The nanobody covered a face of the ribosomal silencing factor RsfS, from an unclassified Planctomycetota bacterium, where beta strands meet neighboring helices and loops. That surface mixes aliphatic, aromatic and charged side chains.

Target sequence: MTPRQLALLAAEVCDEKKAKEIIVLDVRKITTISDYFIVCSTTNERQARAIAEGMRMRMKELGRREMGVEGIEDARWVLQDFGDIVLHIFHESQREFYDIEGLWADAKQVRWKKASKKS

Starting nanobody sequence: QVQLVESGGGLVQAGGSLRLSCAASGAISSLSTMTWFRQAPGKEREFVAAVHLRLGITTYLPSVKGRFTISRDNAKNTVYLQMSSLKPEDTAVYYCGGGPSPGVPRPEDADYWGQGTQVTVSS

Folding the sequences together gives this model.
């Protein structure tokens, strides 16, 4: 799987768990650490943990290791690092505070919604 | 277990510049984000800027965006706040905070604190 395909898979996991405001950002011109960021919003801790666990299991099935996870305990901003991609799960109240679209405004958004039409 | 030490505060005229430093020592592998807060007399401590230490992601209070720049030197385990175009409203004690969460927008979310450094901007 390419980094872009992994990013689309992450967006699908977020969507399956009913996350809101799901966006995929091409950050290759923004940072050297990762190729794509996937950002979504949740309304509670259980939802955020379900997304992170679902993503971890999907990547494990692909032989991809989780390089690290941060913020899972309070679930205000969960950062899940898989190397090629980083998943950002925000509680919706934190999404407004950080102005996520403005924070990474220079990154190109990648269309992902076609992948969810057949599922 | 983690010690944070601020430096670089002082008195400066409006329009001037200062660079604050926050050096981290001890169990620094437990830190995800280092954050600057400030507290003016009679006011609550407020968020100013944060940097995610591994990814370099930065966040700013809207009123300082474009005037303040947070940066990191991972080799020295130090975070800087470059303050430019200073205004009397920026007068406060500036605190460095840190913790294991990638976001620390509230003072109660920081596990570790420095002693604070005074910044005074005169007209």
């Amino acid at each position: 799987m390419t980094p872009r395909q992994l990013a689309l898979l992450a967006a699908e996991v977020c969507d399956e768990k009913k996350a809101k405001e799901i966006i995929v950002l091409d950050v290759r011109k923004i940072t050297t650490i990762s190729d794509y960021f996937i950002v979504c919003s949740t309304t509670n801790e259980r939802q955020a943990r379900a997304i992170a666990e679902g993503m971890r299991m999907r990547m494990k099935e692909l032989g991809r290791r989780e390089m690290g996870v941060e913020g899972i305990e309070d679930a205000r901003w969960v950062l899940q690092d898989f190397g090629d991609i980083v998943l950002h799960i925000f509680h919706e109240s934190q999404r407004e505070f950080y102005d996520i679209e403005g924070l990474w405004a220079d990154a190109k958004q990648v269309r992902w919604k076609k992948a969810s039409k057949k599922s | 277990q983690v010690q944070l030490v601020e430096s670089g505060g002082g008195l400066v005229q409006a329009g001037g510049s200062l660079r604050l430093s926050c050096a981290a020592s001890g169990a620094i592998s437990s830190l995800s984000t280092m954050t600057w807060f400030r507290q003016a007399p009679g006011k609550e401590r407020e968020f100013v800027a944060a940097v995610h230490l591994r990814l370099g992601i930065t966040t700013y209070l809207p009123s300082v965006k474009g005037r303040f720049t947070i940066s990191r030197d991972n080799a020295k385990n130090t975070v800087y706040l470059q303050m430019s175009s200073l205004k009397p409203e920026d007068t406060a004690v500036y605190y460095c905070g840190g913790g294991p969460s990638p976001g620390v927008p509230r003072p109660e979310d920081a596990d570790y604190w420095g002693q604070g450094t005074q910044v005074t901007v005169s007209s």

All structures and binding changes here were computed, and none was observed experimentally. Numbering runs sequentially along each chain, with no antibody scheme. Every mutation was in the binder, and each mutant was built on and compared with the current lead, initially the starting design.

## Mutant 1

His52Met, Arg54Phe and Leu55Phe changed CDR2. His52 had hydrogen-bonded to target Glu70 and touched Leu79, Arg54 had formed salt bridges with target Glu70 and Asp81, and Leu55 had rested against target Ile33 and Leu79.

The combination was predicted to be a large setback and was dropped. No reliable pose emerged, though removing polar partners of the target's acidic residues was a plausible cost.

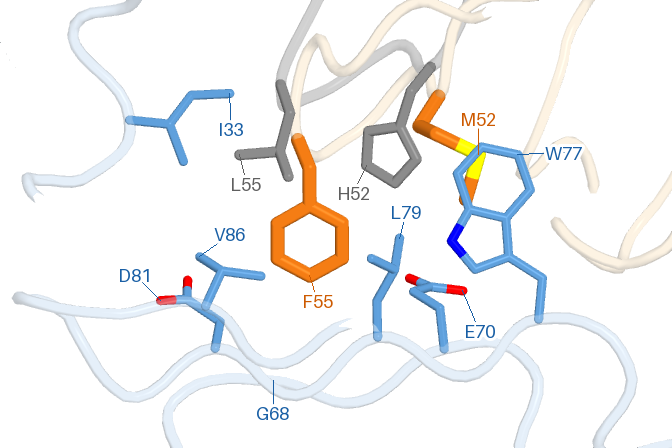
Leu55Phe and His52Met near target Ile33, Glu70 and Leu79, with old side chains gray, new ones orange and target residues blue. Only one of the repeated predictions is pictured each time, with dashes for its possible hydrogen bonds; a bond that most other predictions lack is treated as absent in the text.

## Mutant 2

Leu55Met altered the contact with target Ile33 and Leu79, while Asp109Asn, in CDR3, neutralized a salt-bridge partner of target Arg76.

For this pair, predicted binding was steady, and the current lead stayed. Met55 kept leucine's contacts and reached target Val86, whereas Asn109 had no lasting partner. A gain may have offset a loss, or neither mattered much.

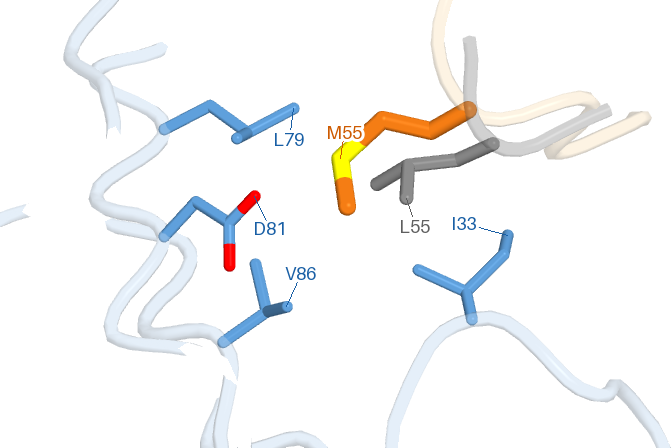
Leu55Met beside target Ile33, Leu79, Asp81 and Val86.

## Mutant 3

Ser32Tyr in CDR1 came with Leu55Ser and Arg106Lys. Ser32 had hydrogen-bonded to target Glu70, Leu55 had covered target Ile33 and Leu79, and Arg106 had sat near the like-charged target Arg76.

The computed effect on binding was severely detrimental, and the mutant was discarded. Its placement was uncertain, but tyrosine may have crowded Glu70 while serine left the hydrophobic patch uncovered.

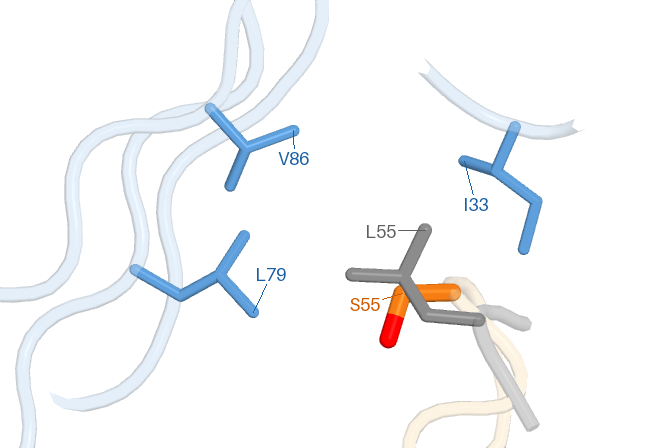
Leu55Ser with target Ile33, Leu79 and Val86.

## Mutant 4

Leu55Glu put a charge where leucine had met target Ile33 and Leu79. Val104Gly removed the side chain from a CDR3 residue whose backbone bonded to target Tyr98.

With these mutations, modelled binding appeared diminished, so neither was kept. Gly104 preserved the backbone bond, but Glu55 lost Ile33 and lay near target Asp81. Charge repulsion and poorer packing probably contributed, and glycine may have loosened the loop.

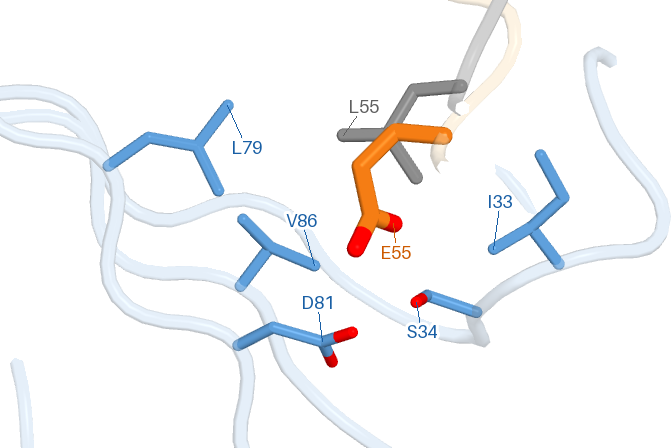
Leu55Glu among target Ile33, Leu79 and Asp81.

## Mutant 5

Arg54Thr, Leu55Glu and Thr58Val all fell in CDR2. Arg54 had paired with target Glu70 and Asp81, Leu55 had contacted target Ile33 and Leu79, and Thr58 had grazed target Leu103.

The set was a predicted setback and was left behind. Without a dependable pose the reason was speculative, but losing a positive charge and adding a negative one seemed ill suited to this acidic neighborhood.

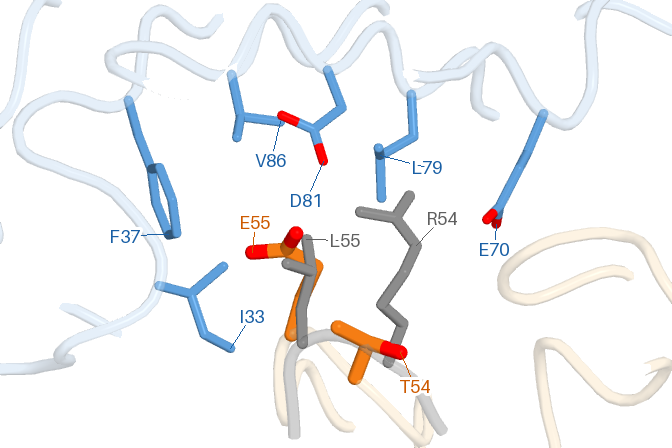
Leu55Glu and Arg54Thr with target Ile33, Glu70, Leu79 and Asp81.

## Mutant 6

Arg54His replaced the arginine bridging target Glu70 and Asp81, and Val104Tyr enlarged the residue backbone-bonded to target Tyr98.

Predicted binding was lower, leaving the current lead in place. Tyr104 kept that bond and leaned on target Phe97 and Tyr98, but binder Pro105 lost Phe97, and His54 only brushed target Ile33. The aromatic packing apparently did not repay the missing salt bridges.

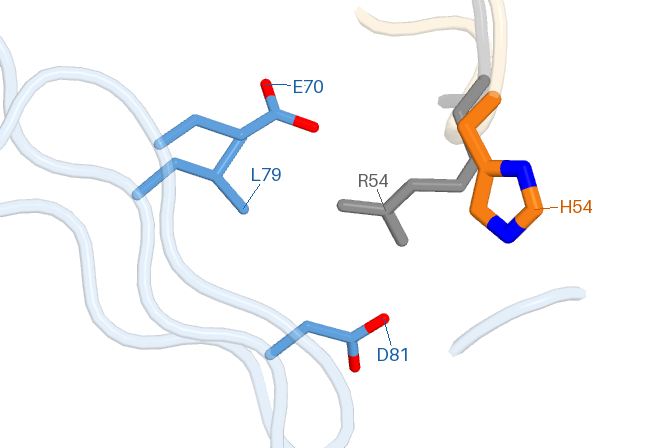
Arg54His near target Glu70, Leu79 and Asp81.

## Mutant 7

Pro102Val and Gly103Lys changed neighbors in CDR3. Pro102 had lain against target Glu70, Trp77 and Leu79, while Gly103 had skimmed target Trp77 and Tyr98.

The effect on computed binding was neutral, and neither was adopted. Val102 retained Trp77 and made a backbone hydrogen bond to Glu70, perhaps balancing its reduced packing. Lys103 hardly engaged target Glu73, Asp74 or Arg76.

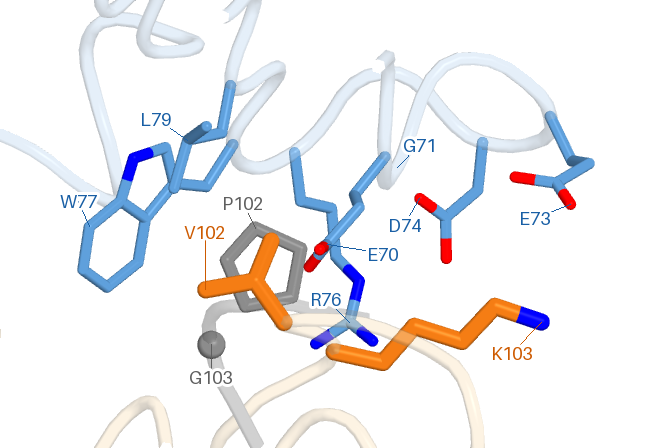
Pro102Val and Gly103Lys alongside target Glu70, Asp74, Arg76 and Trp77.

## Mutant 8

Leu55Phe and Pro102Leu enlarged hydrophobic residues in CDR2 and CDR3. Leu55 had touched target Ile33 and Leu79, and Pro102 had touched target Glu70, Trp77 and Leu79.

In their presence, predicted binding appeared enhanced, and this became the current lead. The pose shifted, with Phe55 adding target Phe37 and Val86 to its contacts. Leu102 met target Glu70, Gly71 and Trp77 and made a backbone bond to Arg76. Fuller packing plausibly outweighed the loss of binder Arg54's salt bridge to Glu70, though neither mutation was isolated. Phe55 had also been in mutant 1, suggesting that its companions caused that decline.

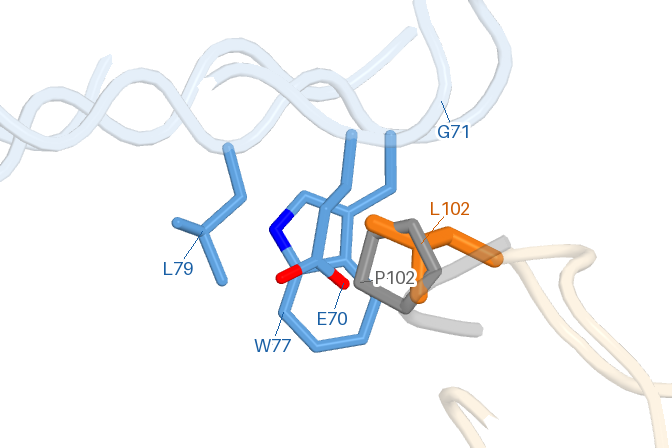
Pro102Leu with target Glu70, Gly71, Trp77 and Leu79.

## Mutant 9

Ser32Phe replaced a hydrogen-bond partner of target Glu70, and Ile57Val shortened a CDR2 residue that now lay against target Trp77 and Tyr98.

The pair was modelled as a major setback and was rejected. Val57 kept its contacts and added target Trp104, while Phe32 pressed against Glu70 without a hydrogen bond. Covering a carboxylate with a nonpolar ring was the likelier problem, consistent with the tyrosine in mutant 3.

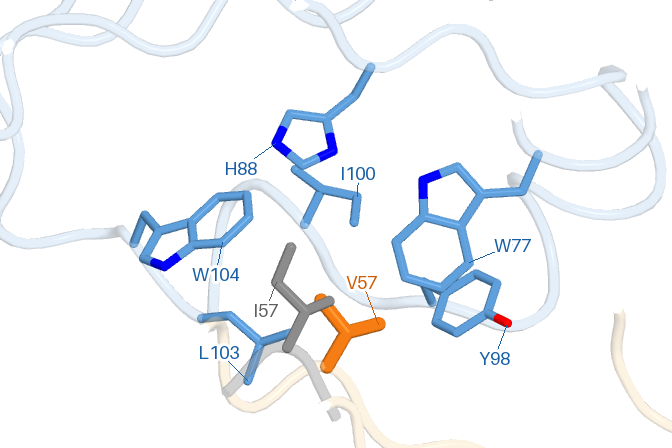
Ile57Val near target Trp77, Tyr98 and Trp104.

## Mutant 10

Ser101Arg and Arg106Phe relocated a positive charge within CDR3. Ser101 had lightly touched target Arg76, and Arg106 had sat close to the same residue.

For this mutant, expected binding was lower, so the current lead stood. Phe106 made little contact, Arg101 now faced Arg76, and binder Leu102 lost its backbone bond there. The repulsion seemed merely to have moved, at the price of a hydrogen bond.

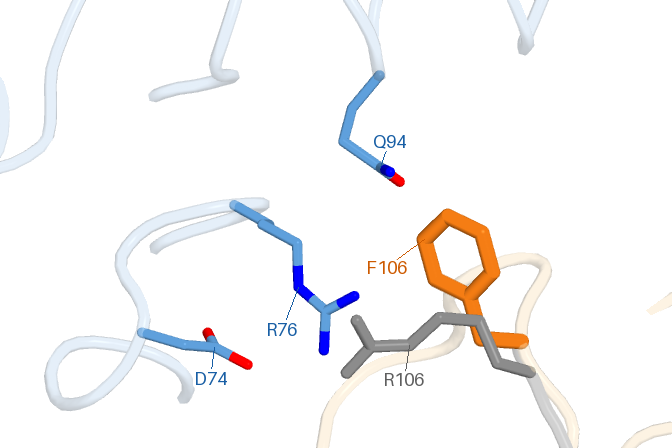
Arg106Phe beside target Asp74, Arg76 and Gln94.

## Mutant 11

Leu53Gly in CDR2 and Pro105Asp in CDR3 changed residues with no persistent target contact in the current lead.

Their predicted effect on binding was favorable, and both were carried forward. Asp105 hydrogen-bonded to target Gln94 and nestled against Phe97 and Tyr98. Gly53 only grazed target Glu70, which gained a backbone bond with binder Arg54 and lost its bond with binder His52. Binder His52 and framework Phe47 also reached Tyr98. Better engagement of the target helix may explain the gain, possibly helped by glycine letting CDR2 settle.

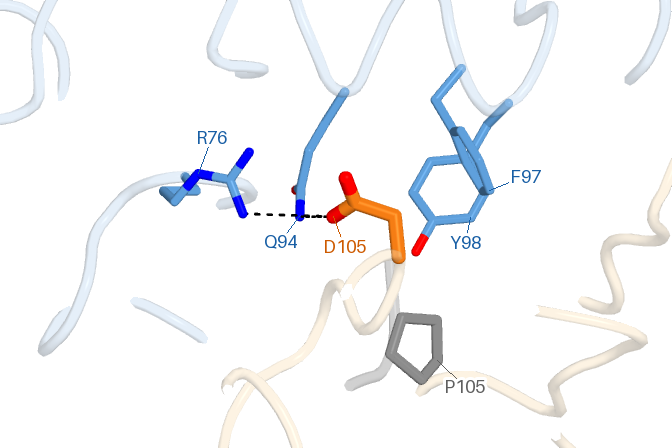
Pro105Asp with target Arg76, Gln94, Phe97 and Tyr98.

## Mutant 12

Arg54Leu and Asp109Trp exchanged charges for hydrophobic groups. Arg54 had packed against target Glu70 and bonded to it through the backbone, while Asp109 had paired with target Arg76.

Modelled binding appeared greatly diminished, and both were abandoned. Leu54 preserved the Glu70 contacts, but Trp109 offered Arg76 only packing, and binder Val104 lost its bond to target Tyr98. Since Asn109 had been tolerated earlier, tryptophan's bulk or the lost charge at 54 may have mattered more than the salt bridge.

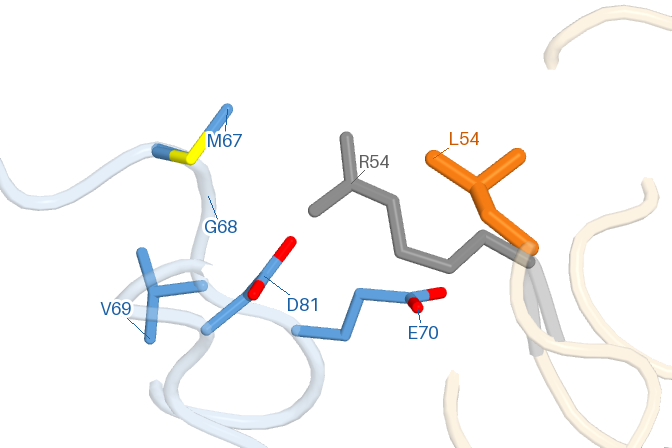
Arg54Leu near target Gly68, Glu70 and Asp81.

## Mutant 13

Ile57Leu, Thr59Ile and Leu102Phe came together. On the target, Ile57 had contacted Trp77 and Trp104, Thr59 had met Tyr98 and Leu103, and Leu102 had covered Glu70, Trp77 and Leu79.

By prediction this was a severe setback, and it went no further. Leu57 lost Trp77, Ile59 traded Leu103 for Trp77, and Phe102 lost Glu70. Binder His52 also left Trp77 and Tyr98, regaining its Glu70 bond. Shape evidently counted here as well as hydrophobicity.

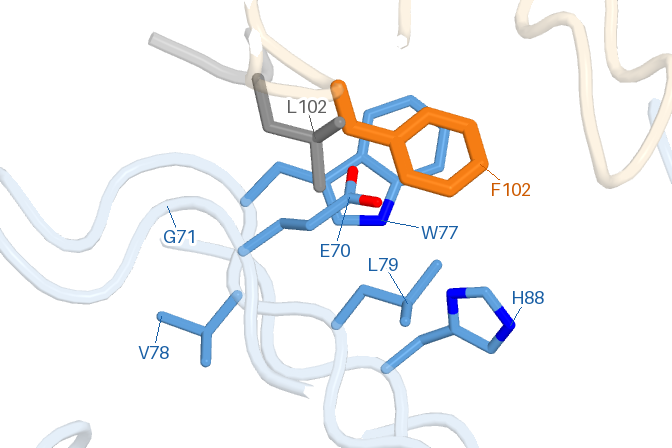
Leu102Phe among target Glu70, Trp77, Leu79 and His88.

## Mutant 14

Ile57Phe enlarged the residue against target Trp77 and Trp104. Asp105Thr replaced the aspartate that bonded to target Gln94 and touched Phe97 and Tyr98.

Computed binding was lower, and the current lead was retained. Phe57 spread to target Ile33, Phe37, Leu79 and His88, but Thr105 lost the Gln94 bond and binder Val104 lost its Tyr98 bond. Those losses, or crowding by the ring, may have outweighed the wider contact.

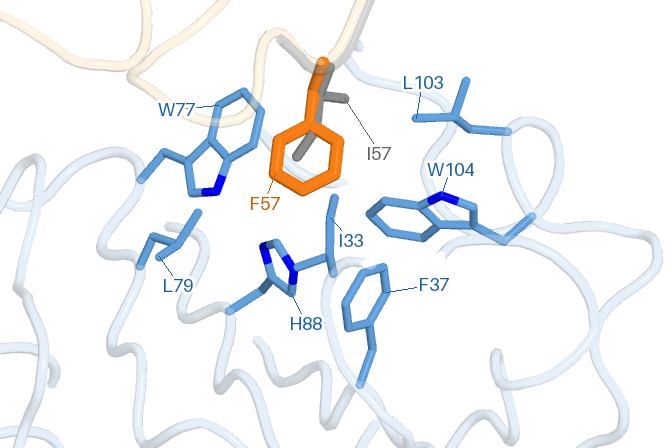
Ile57Phe with target Phe37, Trp77, His88 and Trp104.

## Mutant 15

Ser29Phe and Met34Val changed CDR1 residues lacking stable target contacts. Gly103Ala added a methyl group where glycine had skimmed target Trp77, Gln94 and Tyr98.

The modelled effect on binding was favorable, making this the current lead. Ala103 rested on target Arg76 and formed a backbone bond to it, although binder Val104 lost its Tyr98 bond. Phe29 and Val34 remained unengaged, so the contacts pointed toward Ala103 without excluding indirect help from CDR1.

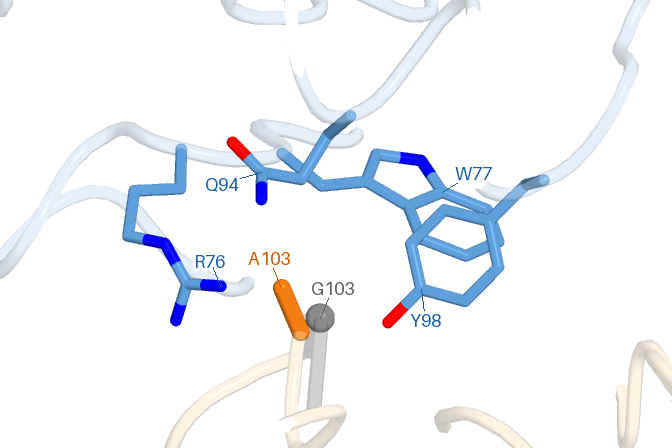
Gly103Ala beside target Arg76, Trp77, Gln94 and Tyr98.

## Mutant 16

Phe55Lys replaced the ring lying on target Ile33, Leu79 and Asp81, and Ile57Leu rebranched the side chain against target Trp77 and Trp104.

With both present, predicted binding appeared sharply diminished, and neither was kept. Lys55 gained a salt bridge to Asp81 and a bond to Ile33's backbone but lost Leu79. Leu57 exchanged Trp104 for target Ile33 and Phe37, while binder Ser32 and Asp105 lost their hydrogen bonds. The new charge pair apparently could not compensate for the disturbed fit.

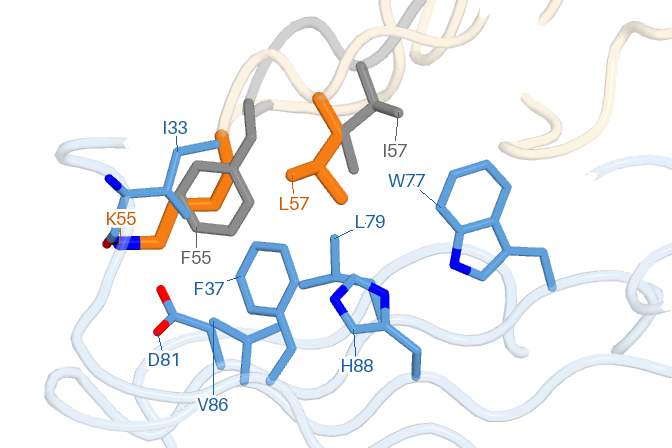
Ile57Leu and Phe55Lys near target Ile33, Trp77, Leu79 and Asp81.

## Mutant 17

Arg54Ser, Phe55Asn and Leu102Tyr introduced neutral polar groups. On the target, Arg54 had engaged Glu70, Phe55 had covered Ile33, Leu79 and Asp81, and Leu102 had touched Glu70, Trp77 and Leu79.

The trio was predicted to be a large setback and was set aside. No trustworthy pose was available to explain it, though reduced hydrophobic cover around Leu79 would fit earlier results.

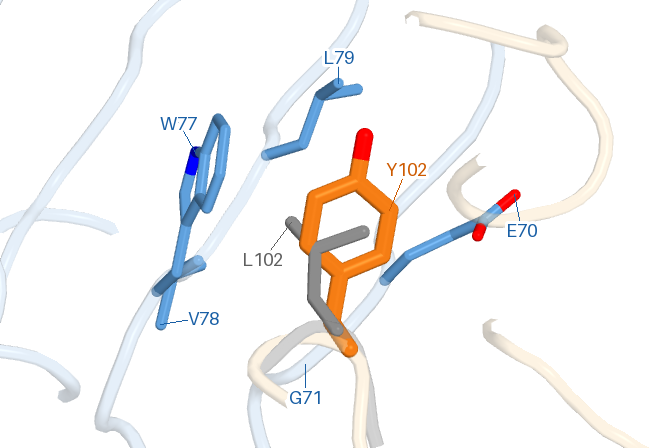
Leu102Tyr with target Glu70, Trp77 and Leu79.

## The final design and the target's preferences

Mutant 15 was the overall best, with predicted binding far better than the start. It carried Ser29Phe, Met34Val, Leu53Gly, Leu55Phe, Pro102Leu, Gly103Ala and Pro105Asp.

Final sequence: QVQLVESGGGLVQAGGSLRLSCAASGAIFSLSTVTWFRQAPGKEREFVAAVHGRFGITTYLPSVKGRFTISRDNAKNTVYLQMSSLKPEDTAVYYCGGGPSLAVDRPEDADYWGQGTQVTVSS

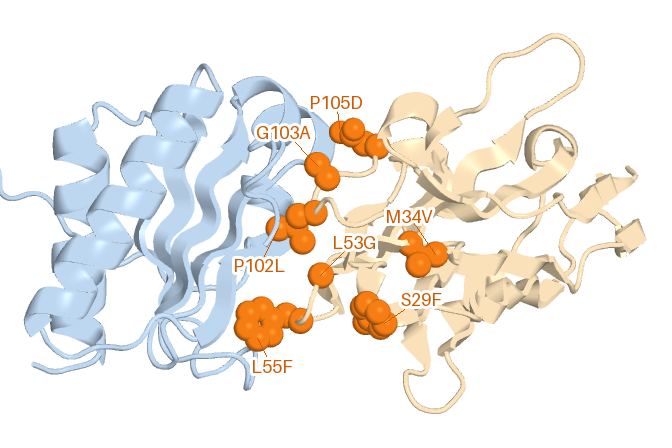
The final complex, with the target pale blue, the binder pale orange and side chains that differ from the start as orange spheres.

Mutations always came in groups, so individual preferences remained inferences. The predictions favored a fitted hydrophobic center: binder Phe55 over target Ile33 and Leu79, Ile57 against target Trp77 and Trp104, and Leu102 over target Trp77 and Leu79. Binder Phe47, His52 and Thr59 gathered around target Tyr98.

Around that center, they favored small polar Ser32 and positive Arg54 beside target Glu70, and compact Ala103 against target Arg76. Acidic side chains suited binder positions 105 and 109, both of which formed salt bridges with Arg76 in the final model, with Asp105 also bonding to target Gln94 and Tyr98.

The predictions disfavored combinations that put polar or charged residues at binder position 55, placed aromatic rings at 32, 102 or 109, or replaced Arg54 or Ile57.